# Minibinder design against MsrA: residue choices at a mixed aromatic and polar site

The target was MsrA, peptide methionine sulfoxide reductase, an enzyme that repairs oxidized methionine. The site posed a mixed chemical problem. One side was rich in aromatic residues: the target's W19, Y48, Y149, Y153 and Y161. Another was a polar loop containing R92, N95 and D96, with the greasy I97 beside them. K52 added positive charge, and G159 and G160 offered exposed backbone but no side chains. A binder therefore had to combine greasy contact, hydrogen bonding and well-placed charge on one small surface.

The binder was a 69-residue minibinder that met the target through two helices. Helix 1 ran past both the aromatic side and the polar loop. Helix 2 reached R92 and N95 at one end and G159 at the other.

Both the structures and the binding outcomes described here were computed from models of the complex, not measured. Each trial was compared with the parent sequence, meaning the best design up to that point.

Target sequence: MSEKSEAHEVAILAGGCFWGMEDLLRRIDGVIETGVGYTGGTTDSPTYQTVKTGRTGHAESVRIVFDPKRLSYAELIEKWFFRMHDPTTKNRQGNDIGTQYRSAIFFTSPEQEKTAHAVIEKVNASGVWKAPIVTEVVPSGPFTPAEDYHQDYLEKNPGGYTCHFLRDF

Starting design, the first parent sequence: SDEFERLLLDFDRMMRNFLRFLQQFRQGDGENDEDREEELREFRENMARHLRMFFERLQELMRRARRQR

The predicted pose of the binder on its target:
């Protein structure tokens, strides 16, 4: 862990098109920085053009730098991540179909792994979703930042395409 | 302009995803016609909403371009 990340924590989350995911995640109190990219697949140097085929195994993902004193990882996952996308569909988010749109948590520590599983159990038990959560919980690997034109997309392009919204539960 | 290029990118992703959905929907079997009809209805409503938003954004872009000169 680098010296400048000692006070901050990193989460890497996938829940469908990263335009909408980043737009919602950046607004959370305690989030310092967001960046969209590709991770979880097998091909080297993924690009938008290769990932959009659905054949690289990479997920559209958001890397989130946050202050754990203001926002815990448990809160990020339970109160935001699982409320902003449908985590019950495999390789799909709404009408966006493909492995690149899957729900996944790429944990960066054993503590994040334990917390992710505990939150999934809690949310499943609460009954707010009509089907079980199918979110993958896997170790983080290389994260490739997406092309600059994908960063901060909905800030640059208000009203742009998104299927993400924060649900009221 | 950059704004216009972003609008074109938005349209490209939107239309690609709509096409992918329709291709997969056509390939699905008809085991439960009521569920398929509901899924198709939800898709049509979603598609119509996004297309309306896209054309509103295009209209606004064109309106601003005329007001500049």
């Amino acid at each position: 862990m680098s010296e400048k990340s000692e006070a901050h924590e990193v989460a890497i989350l996938a829940g469908g098109c990263f335009w909408g995911m980043e737009d919602l995640l950046r607004r959370i109190d305690g989030v310092i920085e967001t960046g969209v990219g590709y991770t979880g697949g097998t091909t080297d140097s993924p690009t938008y053009q290769t990932v959009k085929t659905g054949r690289t195994g990479h997920a559209e993902s958001v890397r989130i730098v946050f202050d754990p004193k203001r926002l815990s990882y448990a809160e990020l996952i339970e109160k935001w991540f699982f409320r902003m996308h449908d985590p019950t569909t495999k390789n799909r988010q709404g009408n966006d179909i493909g492995t690149q749109y899957r729900s996944a948590i790429f944990f960066t520590s054993p503590e994040q792994e334990k917390t992710a599983h505990a939150v999934i159990e809690k949310v499943n038990a609460s009954g707010v979703w009509k089907a079980p959560i199918v979110t993958e919980v896997v170790p983080s690997g290389p994260f490739t930042p997406a092309e600059d034109y994908h960063q901060d997309y909905l800030e640059k392009n208000p009203g742009g395409y998104t299927c993400h919204f924060l649900r009221d539960f | 302009s950059d704004e216009f290029e972003r609008l074109l990118l938005d349209f490209d992703r939107m239309m690609r995803n709509f096409l992918r959905f329709l291709q997969q929907f056509r390939q699905g079997d008809g085991e439960n016609d009521e569920d398929r009809e509901e899924e198709l209805r939800e898709f049509r409503e979603n598609m119509a909403r996004h297309l309306r938003m896209f054309f509103e954004r295009l209209q606004e872009l064109m309106r601003r371009a005329r007001r500049q000169r």

## 1. Trial 1: E39D

The mutation shortened an acidic residue on helix 2. In the parent sequence, the binder's E39 formed a salt bridge with the target's R92. Aspartate carries the same negative charge on a side chain one carbon shorter.

E39D was predicted to impair binding, so the parent sequence stayed as it was. The model did not place D39 clearly enough to show whether it still met R92. The shorter reach may have made the charge pairing harder to keep.

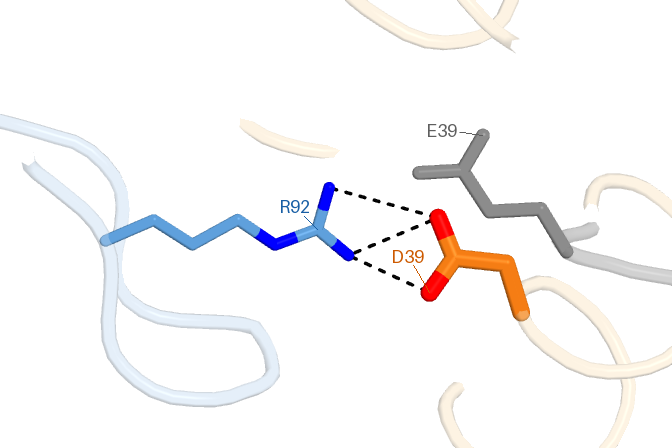
E39D on the binder, with the old side chain in gray, the new one in orange and the target's R92 in blue. In every panel, a dashed line is a polar contact in that particular model; some don't hold up in repeat predictions, and the text doesn't count them.

## 2. Trial 2: N17S

The binder's N17 sat on helix 1, facing the polar loop. It hydrogen-bonded to the target's D96 and Y101 and packed against both. Serine is also polar, but smaller.

Predicted binding was essentially unchanged, and N17 was kept. In the model, S17 still hydrogen-bonded to D96 and added a bond to the backbone of N95, while its own contacts with Y101 were gone. Nearby, the binder's R13 formed a salt bridge with D96 and packed on Y101, and R16 hydrogen-bonded to Y101. These new contacts probably offset what the smaller side chain gave up.

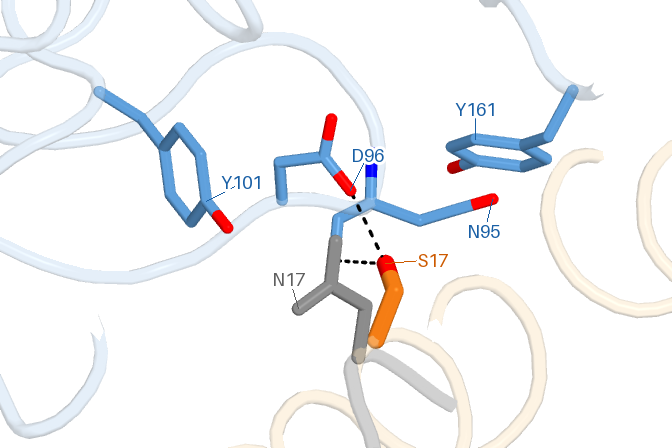
N17S on the binder, shown with the target's N95, D96, Y101 and Y161.

## 3. Trial 3: D10E/F43Y

Two mutations were made together. On helix 1, the binder's D10 hydrogen-bonded through its side chain to the target's Y153 and N157 and to the backbone of Y161. Its own backbone also bonded to Y153, and it packed on Y153, G160 and Y161. D10E kept the acid and lengthened it. On helix 2, the binder's F43 packed on the target's N95. F43Y kept the aromatic ring and added a hydroxyl group.

The pair was expected to enhance affinity by a large margin, and both mutations were carried forward into a new parent sequence. E10 kept its side-chain bonds to Y153 and the Y161 backbone and now packed on W19 as well, though the contacts with N157 were lost. Y43 still packed on N95 and gained hydrogen bonds with it, one through the binder's backbone and one from the side chain to the target's backbone. A polar group on an aromatic ring plausibly suited N95 better than a ring alone, but the two mutations were not separated, so neither can be given the credit.

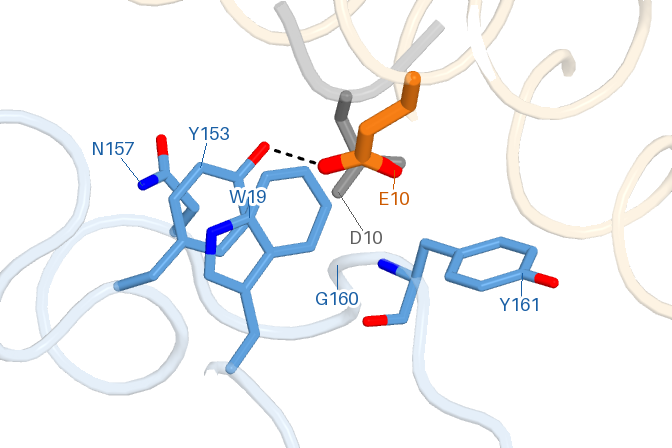
D10E on the binder, shown with the target's W19, Y153, N157, G160 and Y161.

## 4. Trial 4: N17H/M53R

The binder's N17, on helix 1, now packed on the target's N95 and D96 and hydrogen-bonded to D96 and to the backbone of I97. M53, on helix 2, packed on G159. The mutations put a bulkier ring at position 17 and a long positive charge at position 53.

Together they were predicted to impair binding severely, and neither was kept. Neither new side chain had a dependable position in the model, so the contacts do not explain the loss. Nor can it be assigned to one mutation, since the two were tried only as a pair.

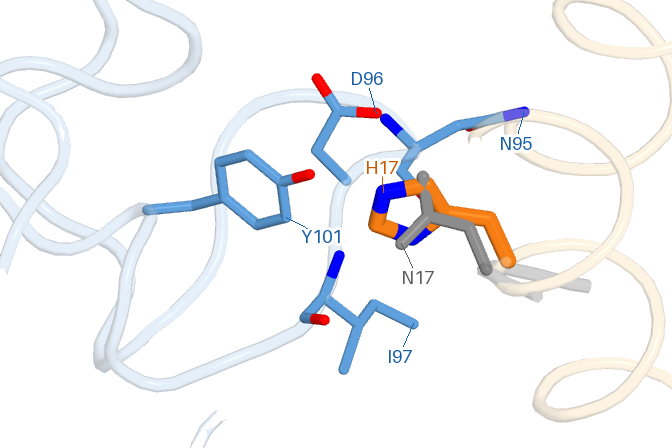
N17H on the binder, laid onto the earlier design's pose, with the target's N95, D96, I97 and Y101.

## 5. Trial 5: H50F/R57S

Both positions lay on helix 2. The binder's H50 packed on the target's Y161, and R57 packed on G159. H50F replaced one aromatic ring with a greasier one, while R57S replaced a long, charged side chain with a short, neutral one.

The double mutation was expected to reduce affinity greatly, and the parent sequence was retained. F50 still packed on Y161, but S57 made only marginal contact with G159. The binder's M14 and M53 also lost their contacts with Y161 and G159. Serine was probably too small to fill the space arginine had occupied, although this trial alone could not rule out a cost from H50F.

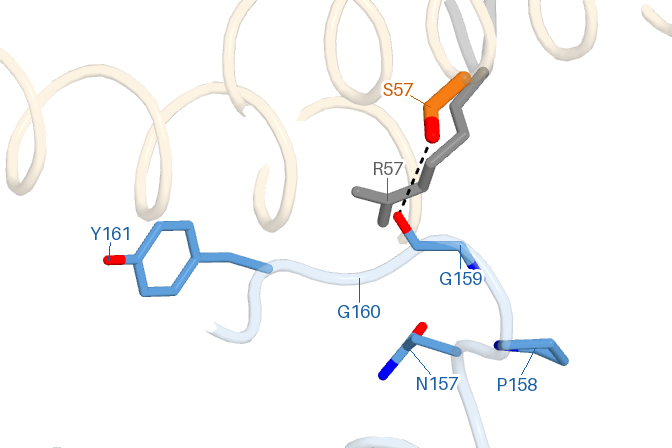
R57S on the binder, shown with the target's N157, P158, G159, G160 and Y161.

## 6. Trial 6: Y43E

The binder's Y43, gained in Trial 3, packed on the target's N95. It also made a hydrogen bond from its backbone to N95 and one from its side chain to the N95 backbone. Glutamate is polar and negatively charged, with no ring.

Predicted binding was reduced drastically, and Y43 remained. The model gave no reliable placement for E43. A likely cause is the loss of the aromatic surface that had rested on N95.

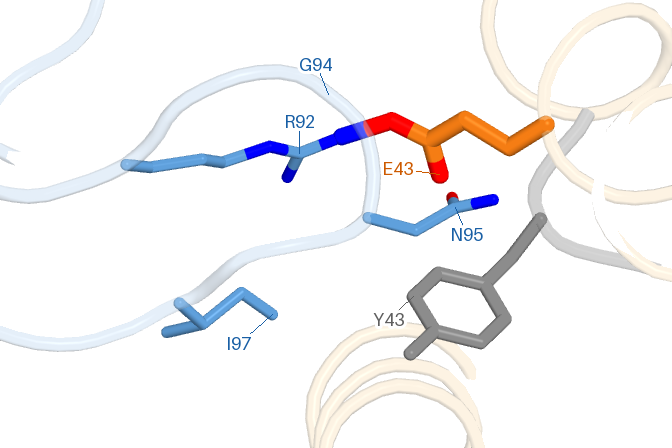
Y43E on the binder, shown with the target's R92, G94, N95 and I97.

## 7. Trial 7: L9P

The binder's L9, on helix 1, packed among the target's W19, Y48 and Y149. Proline is also nonpolar, but its side chain is tied back into the backbone.

L9P was predicted to impair binding by a wide margin and was not adopted. P9 kept no lasting contact with the target, and the binder's R6 lost its packing on Y153. Proline generally fits poorly within a helix, so the result may reflect a disturbed helix as much as a lost greasy side chain.

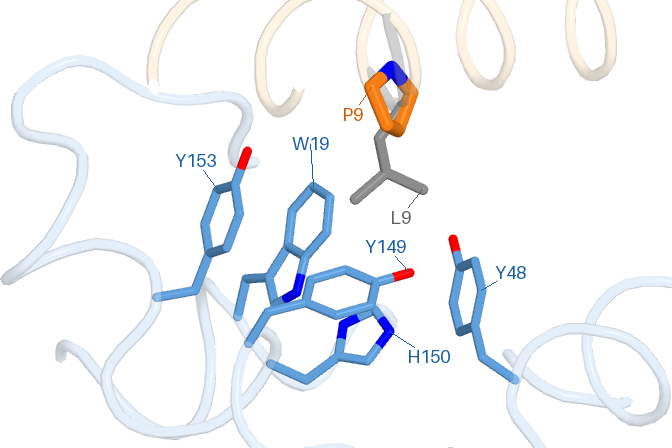
L9P on the binder, shown with the target's W19, Y48, Y149, H150 and Y153.

## 8. Trial 8: R6T/Y43N

The binder's R6, near the start of helix 1, packed on the target's Y149, Y153 and N157. Y43, on helix 2, packed on N95 and hydrogen-bonded with it as before. R6T brought in a much shorter, uncharged side chain, and Y43N exchanged the ring for a small polar group.

The pair was expected to reduce affinity sharply, and the parent sequence did not change. Neither T6 nor N43 could be placed with confidence. The missing ring at position 43 is a plausible contributor, given the similar result for Y43E, but this trial did not isolate either mutation.

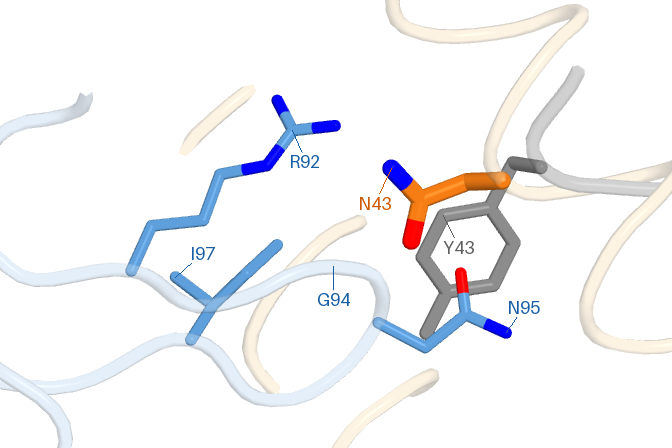
Y43N on the binder, shown with the target's R92, G94, N95 and I97.

## 9. Trial 9: L9N/E10S

These mutations changed neighbors on helix 1. The binder's L9 packed on the target's W19, Y48 and Y149. E10 packed on W19, Y153, G160 and Y161, and its side chain hydrogen-bonded to Y153 and to the backbone of Y161. L9N made a greasy position polar, and E10S removed an acid and most of its length.

Predicted binding was far weaker, and both original residues were kept. The new side chains had no trustworthy positions in the model. Asparagine is probably a poor match for the aromatic cluster that leucine had touched, but the share owed to E10S is unknown.

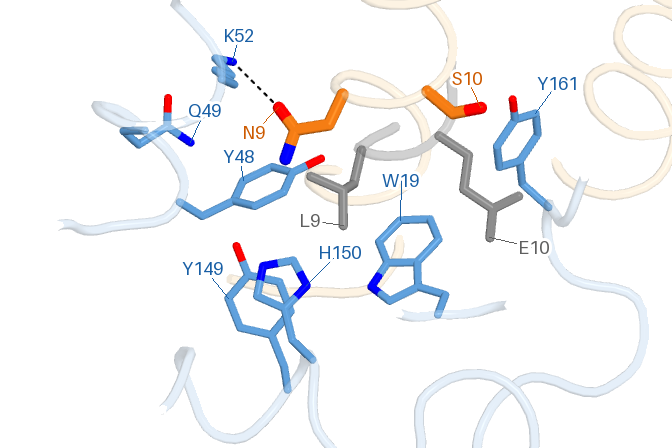
L9N and E10S on the binder, shown with the target's W19, Y48, Q49, K52, Y149, H150 and Y161.

## 10. Trial 10: Y43K

The mutation returned to the binder's Y43 on helix 2, with its packing on the target's N95 and its two hydrogen bonds there. Lysine is long and positively charged, the opposite charge to the glutamate of Trial 6.

Y43K was predicted to impair binding heavily, so the tyrosine stayed. K43 had no well-defined position. Because side chains of either charge fared badly here, the absence of an aromatic ring seems a better explanation than charge.

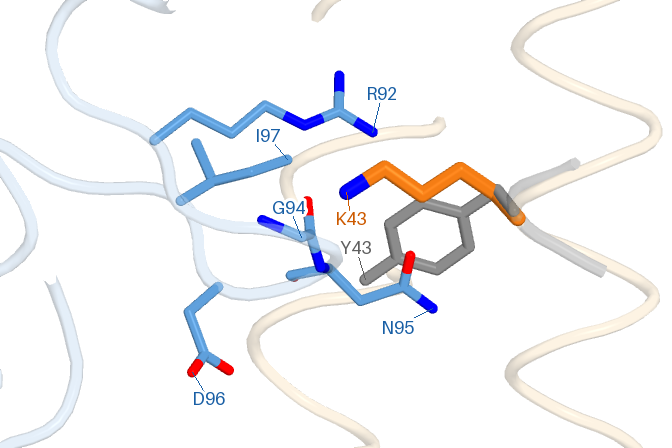
Y43K on the binder, laid onto the earlier design's pose, with the target's R92, G94, N95, D96 and I97.

## 11. Trial 11: F21V

The binder's F21, on helix 1, packed on the target's I97. Valine is also greasy, but it is smaller and has no ring.

The mutation was expected to reduce affinity by a large amount, and F21 was retained. V21 could not be located reliably. Keeping the position greasy was evidently not enough in the prediction, and the smaller side chain probably covered I97 less well.

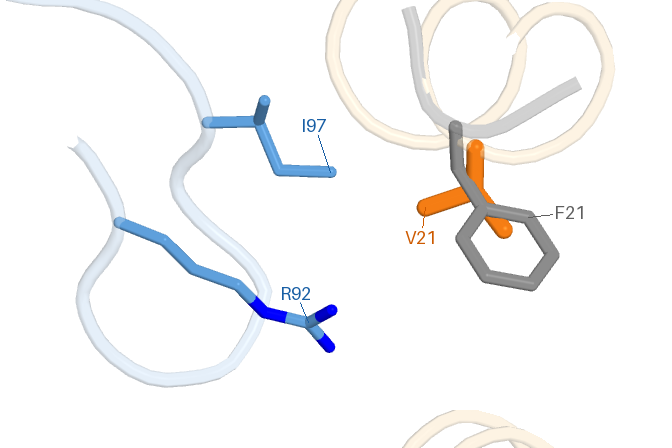
F21V on the binder, shown with the target's R92 and I97.

## 12. Trial 12: E10M/Q24I

Both mutations were on helix 1 and replaced polar residues with greasy ones. The binder's E10 packed on the target's W19, Y153, G160 and Y161 and hydrogen-bonded to Y153 and the Y161 backbone. Q24 made only slight contact with I97.

Predicted binding was reduced, though less severely than in the preceding trials, and neither mutation was carried forward. I24 now packed on I97, while M10 kept only its packing on Y161. The binder's R6 gained contacts with Y153 and K156, but N46 no longer packed on N95. Methionine cannot replace the acid's hydrogen bonds, which may account for the loss, though the two mutations were not tested apart.

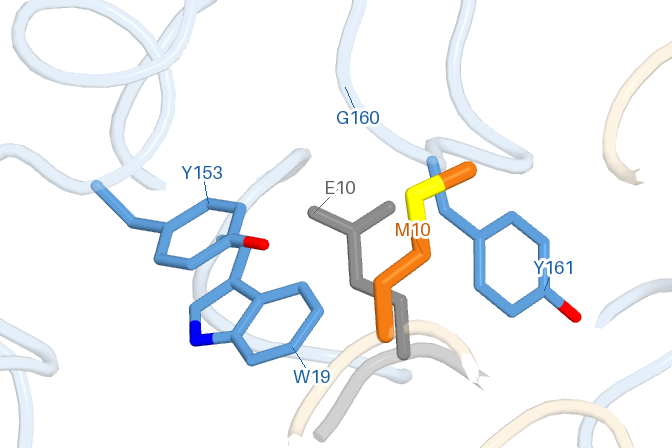
E10M on the binder, shown with the target's W19, Y153, G160 and Y161.

## 13. Trial 13: R57G

The binder's R57, toward the end of helix 2, packed on the target's G159. Glycine removed the side chain altogether, this time with H50 left intact.

R57G was predicted to impair binding severely, and the arginine was kept. G57 held no steady contact with the target. The binder's E10, M14 and M53 also lost packing on Y153, Y161 and G159, respectively. The likely reason is the loss of arginine's bulk, which also fits the result of Trial 5.

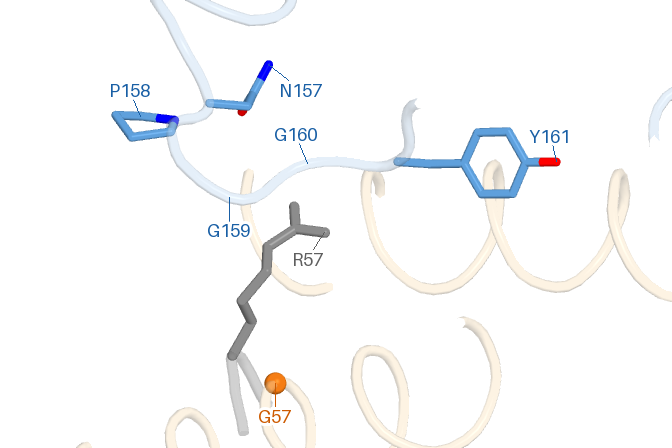
R57G on the binder, shown with the target's N157, P158, G159, G160 and Y161.

## 14. Trial 14: E39D

This was the mutation from Trial 1, now made in a parent sequence that carried E10 and Y43. The binder's E39, on helix 2, again formed a salt bridge with the target's R92.

This time E39D was predicted to improve binding, by a clear but not large margin, and it was carried into a new parent sequence. D39 was well placed and kept the salt bridge with R92. The retained charge pairing shows why the change could be tolerated, but not why it helped or why its effect depended on the parent sequence.

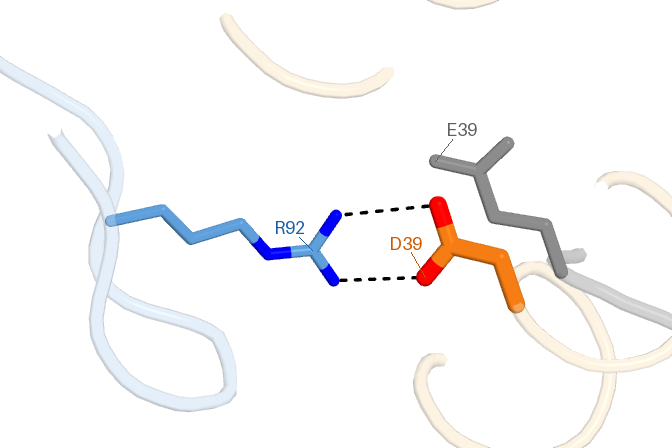
E39D on the binder in the later parent sequence, shown with the target's R92.

## 15. Trial 15: R6A

The binder's R6, on helix 1, packed on the target's Y149, Y153 and N157. Alanine removed the charge and most of the side chain.

Predicted binding was about the same, and R6 stayed in the parent sequence. A6 still packed on Y153 but no longer touched Y149 or N157. The arginine's length and charge therefore seem to have added little at this position.

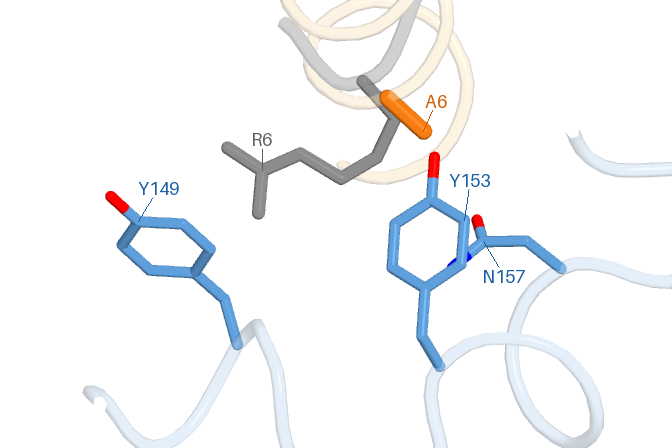
R6A on the binder, shown with the target's Y149, Y153 and N157.

## 16. Trial 16: R20D/Y43K

The binder's R20, on helix 1, hydrogen-bonded to the backbones of the target's K52, T53 and I97 and packed on I97. Y43, on helix 2, packed on N95 and hydrogen-bonded with it. R20D reversed a charge and shortened the side chain, while Y43K repeated the mutation from Trial 10.

The combination was expected to reduce affinity drastically, and neither mutation was kept. Both new side chains lacked a dependable position. Y43K alone had already been predicted to do similar harm, so the effect of R20D remains unresolved.

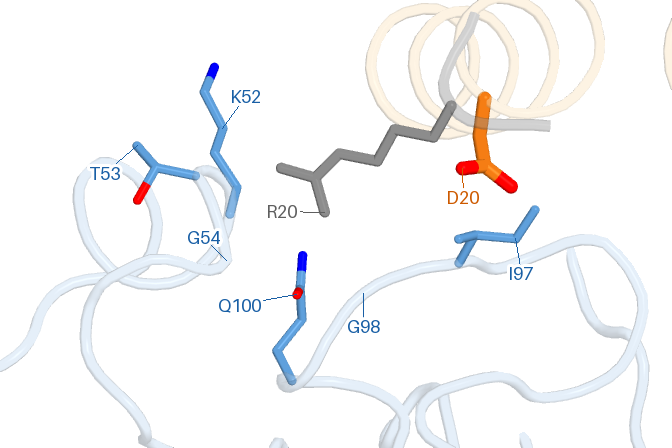
R20D on the binder, laid onto the earlier design's pose, with the target's K52, T53, G54, I97, G98 and Q100.

## 17. Trial 17: E45R

The binder's E45 was on helix 2 and had no steady contact with the target. The mutation replaced its negative charge with a positive one.

Predicted binding was unchanged, and E45 was kept. R45 made no steady contact either, which probably explains why even a charge reversal mattered so little.

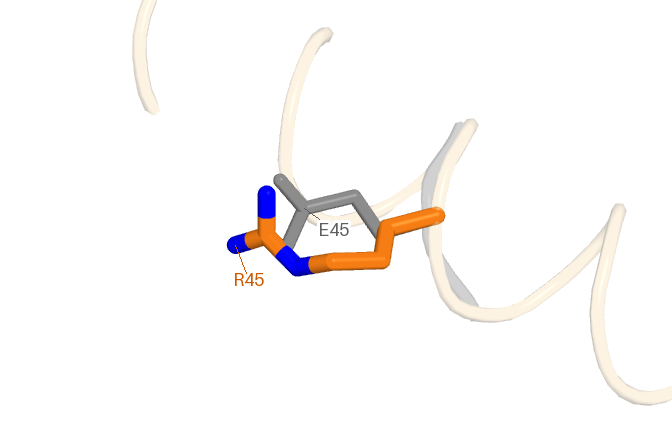
E45R on the binder, with no target residue close enough to be drawn.

## Final design

The best design was the parent sequence set in Trial 14. It carried D10E, F43Y and E39D, and was predicted to bind far better than the starting design.

Final design: SDEFERLLLEFDRMMRNFLRFLQQFRQGDGENDEDREEDLREYRENMARHLRMFFERLQELMRRARRQR

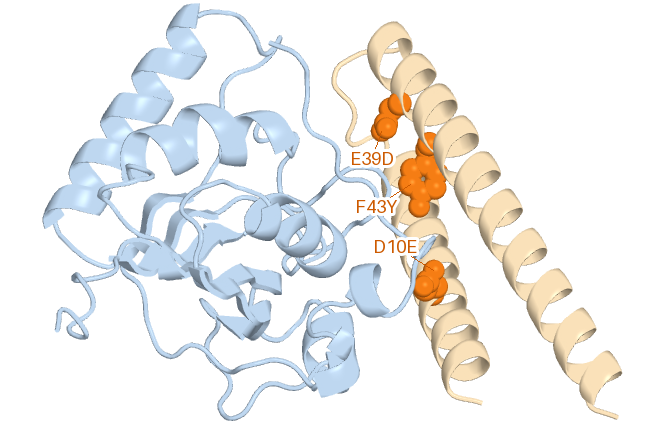
The whole final complex, with the target in pale blue, the binder in pale orange and the side chains that differ from the starting design as orange spheres.

## What this target wants from a binder

The predictions favored an aromatic residue with a polar group at binder position 43, beside the target's N95. Tyrosine arrived in a pair that gained strongly, and replacing it with glutamate or lysine alone was predicted to be very costly. Asparagine also failed, but only alongside another mutation.

On helix 1, they favored bulky, greasy side chains at two positions: leucine at 9, facing W19, Y48 and Y149, and phenylalanine at 21, against I97. Proline should be avoided at position 9, and valine was too little at 21. Glutamate looked best at position 10, where it combined packing with hydrogen bonds to Y153 and the Y161 backbone. That preference is less certain, because every mutation there was paired with another.

On helix 2, arginine at position 57 mattered for its contact with G159, and removing its side chain was predicted to be very harmful. An acid at position 39 suited R92, but the choice between aspartate and glutamate depended on the rest of the sequence.

Other positions were more forgiving. Serine could replace N17 in the starting design, alanine could replace R6, and position 45 tolerated either charge. The effects of N17H, M53R, H50F, Q24I and R20D remain open, since none was tested alone.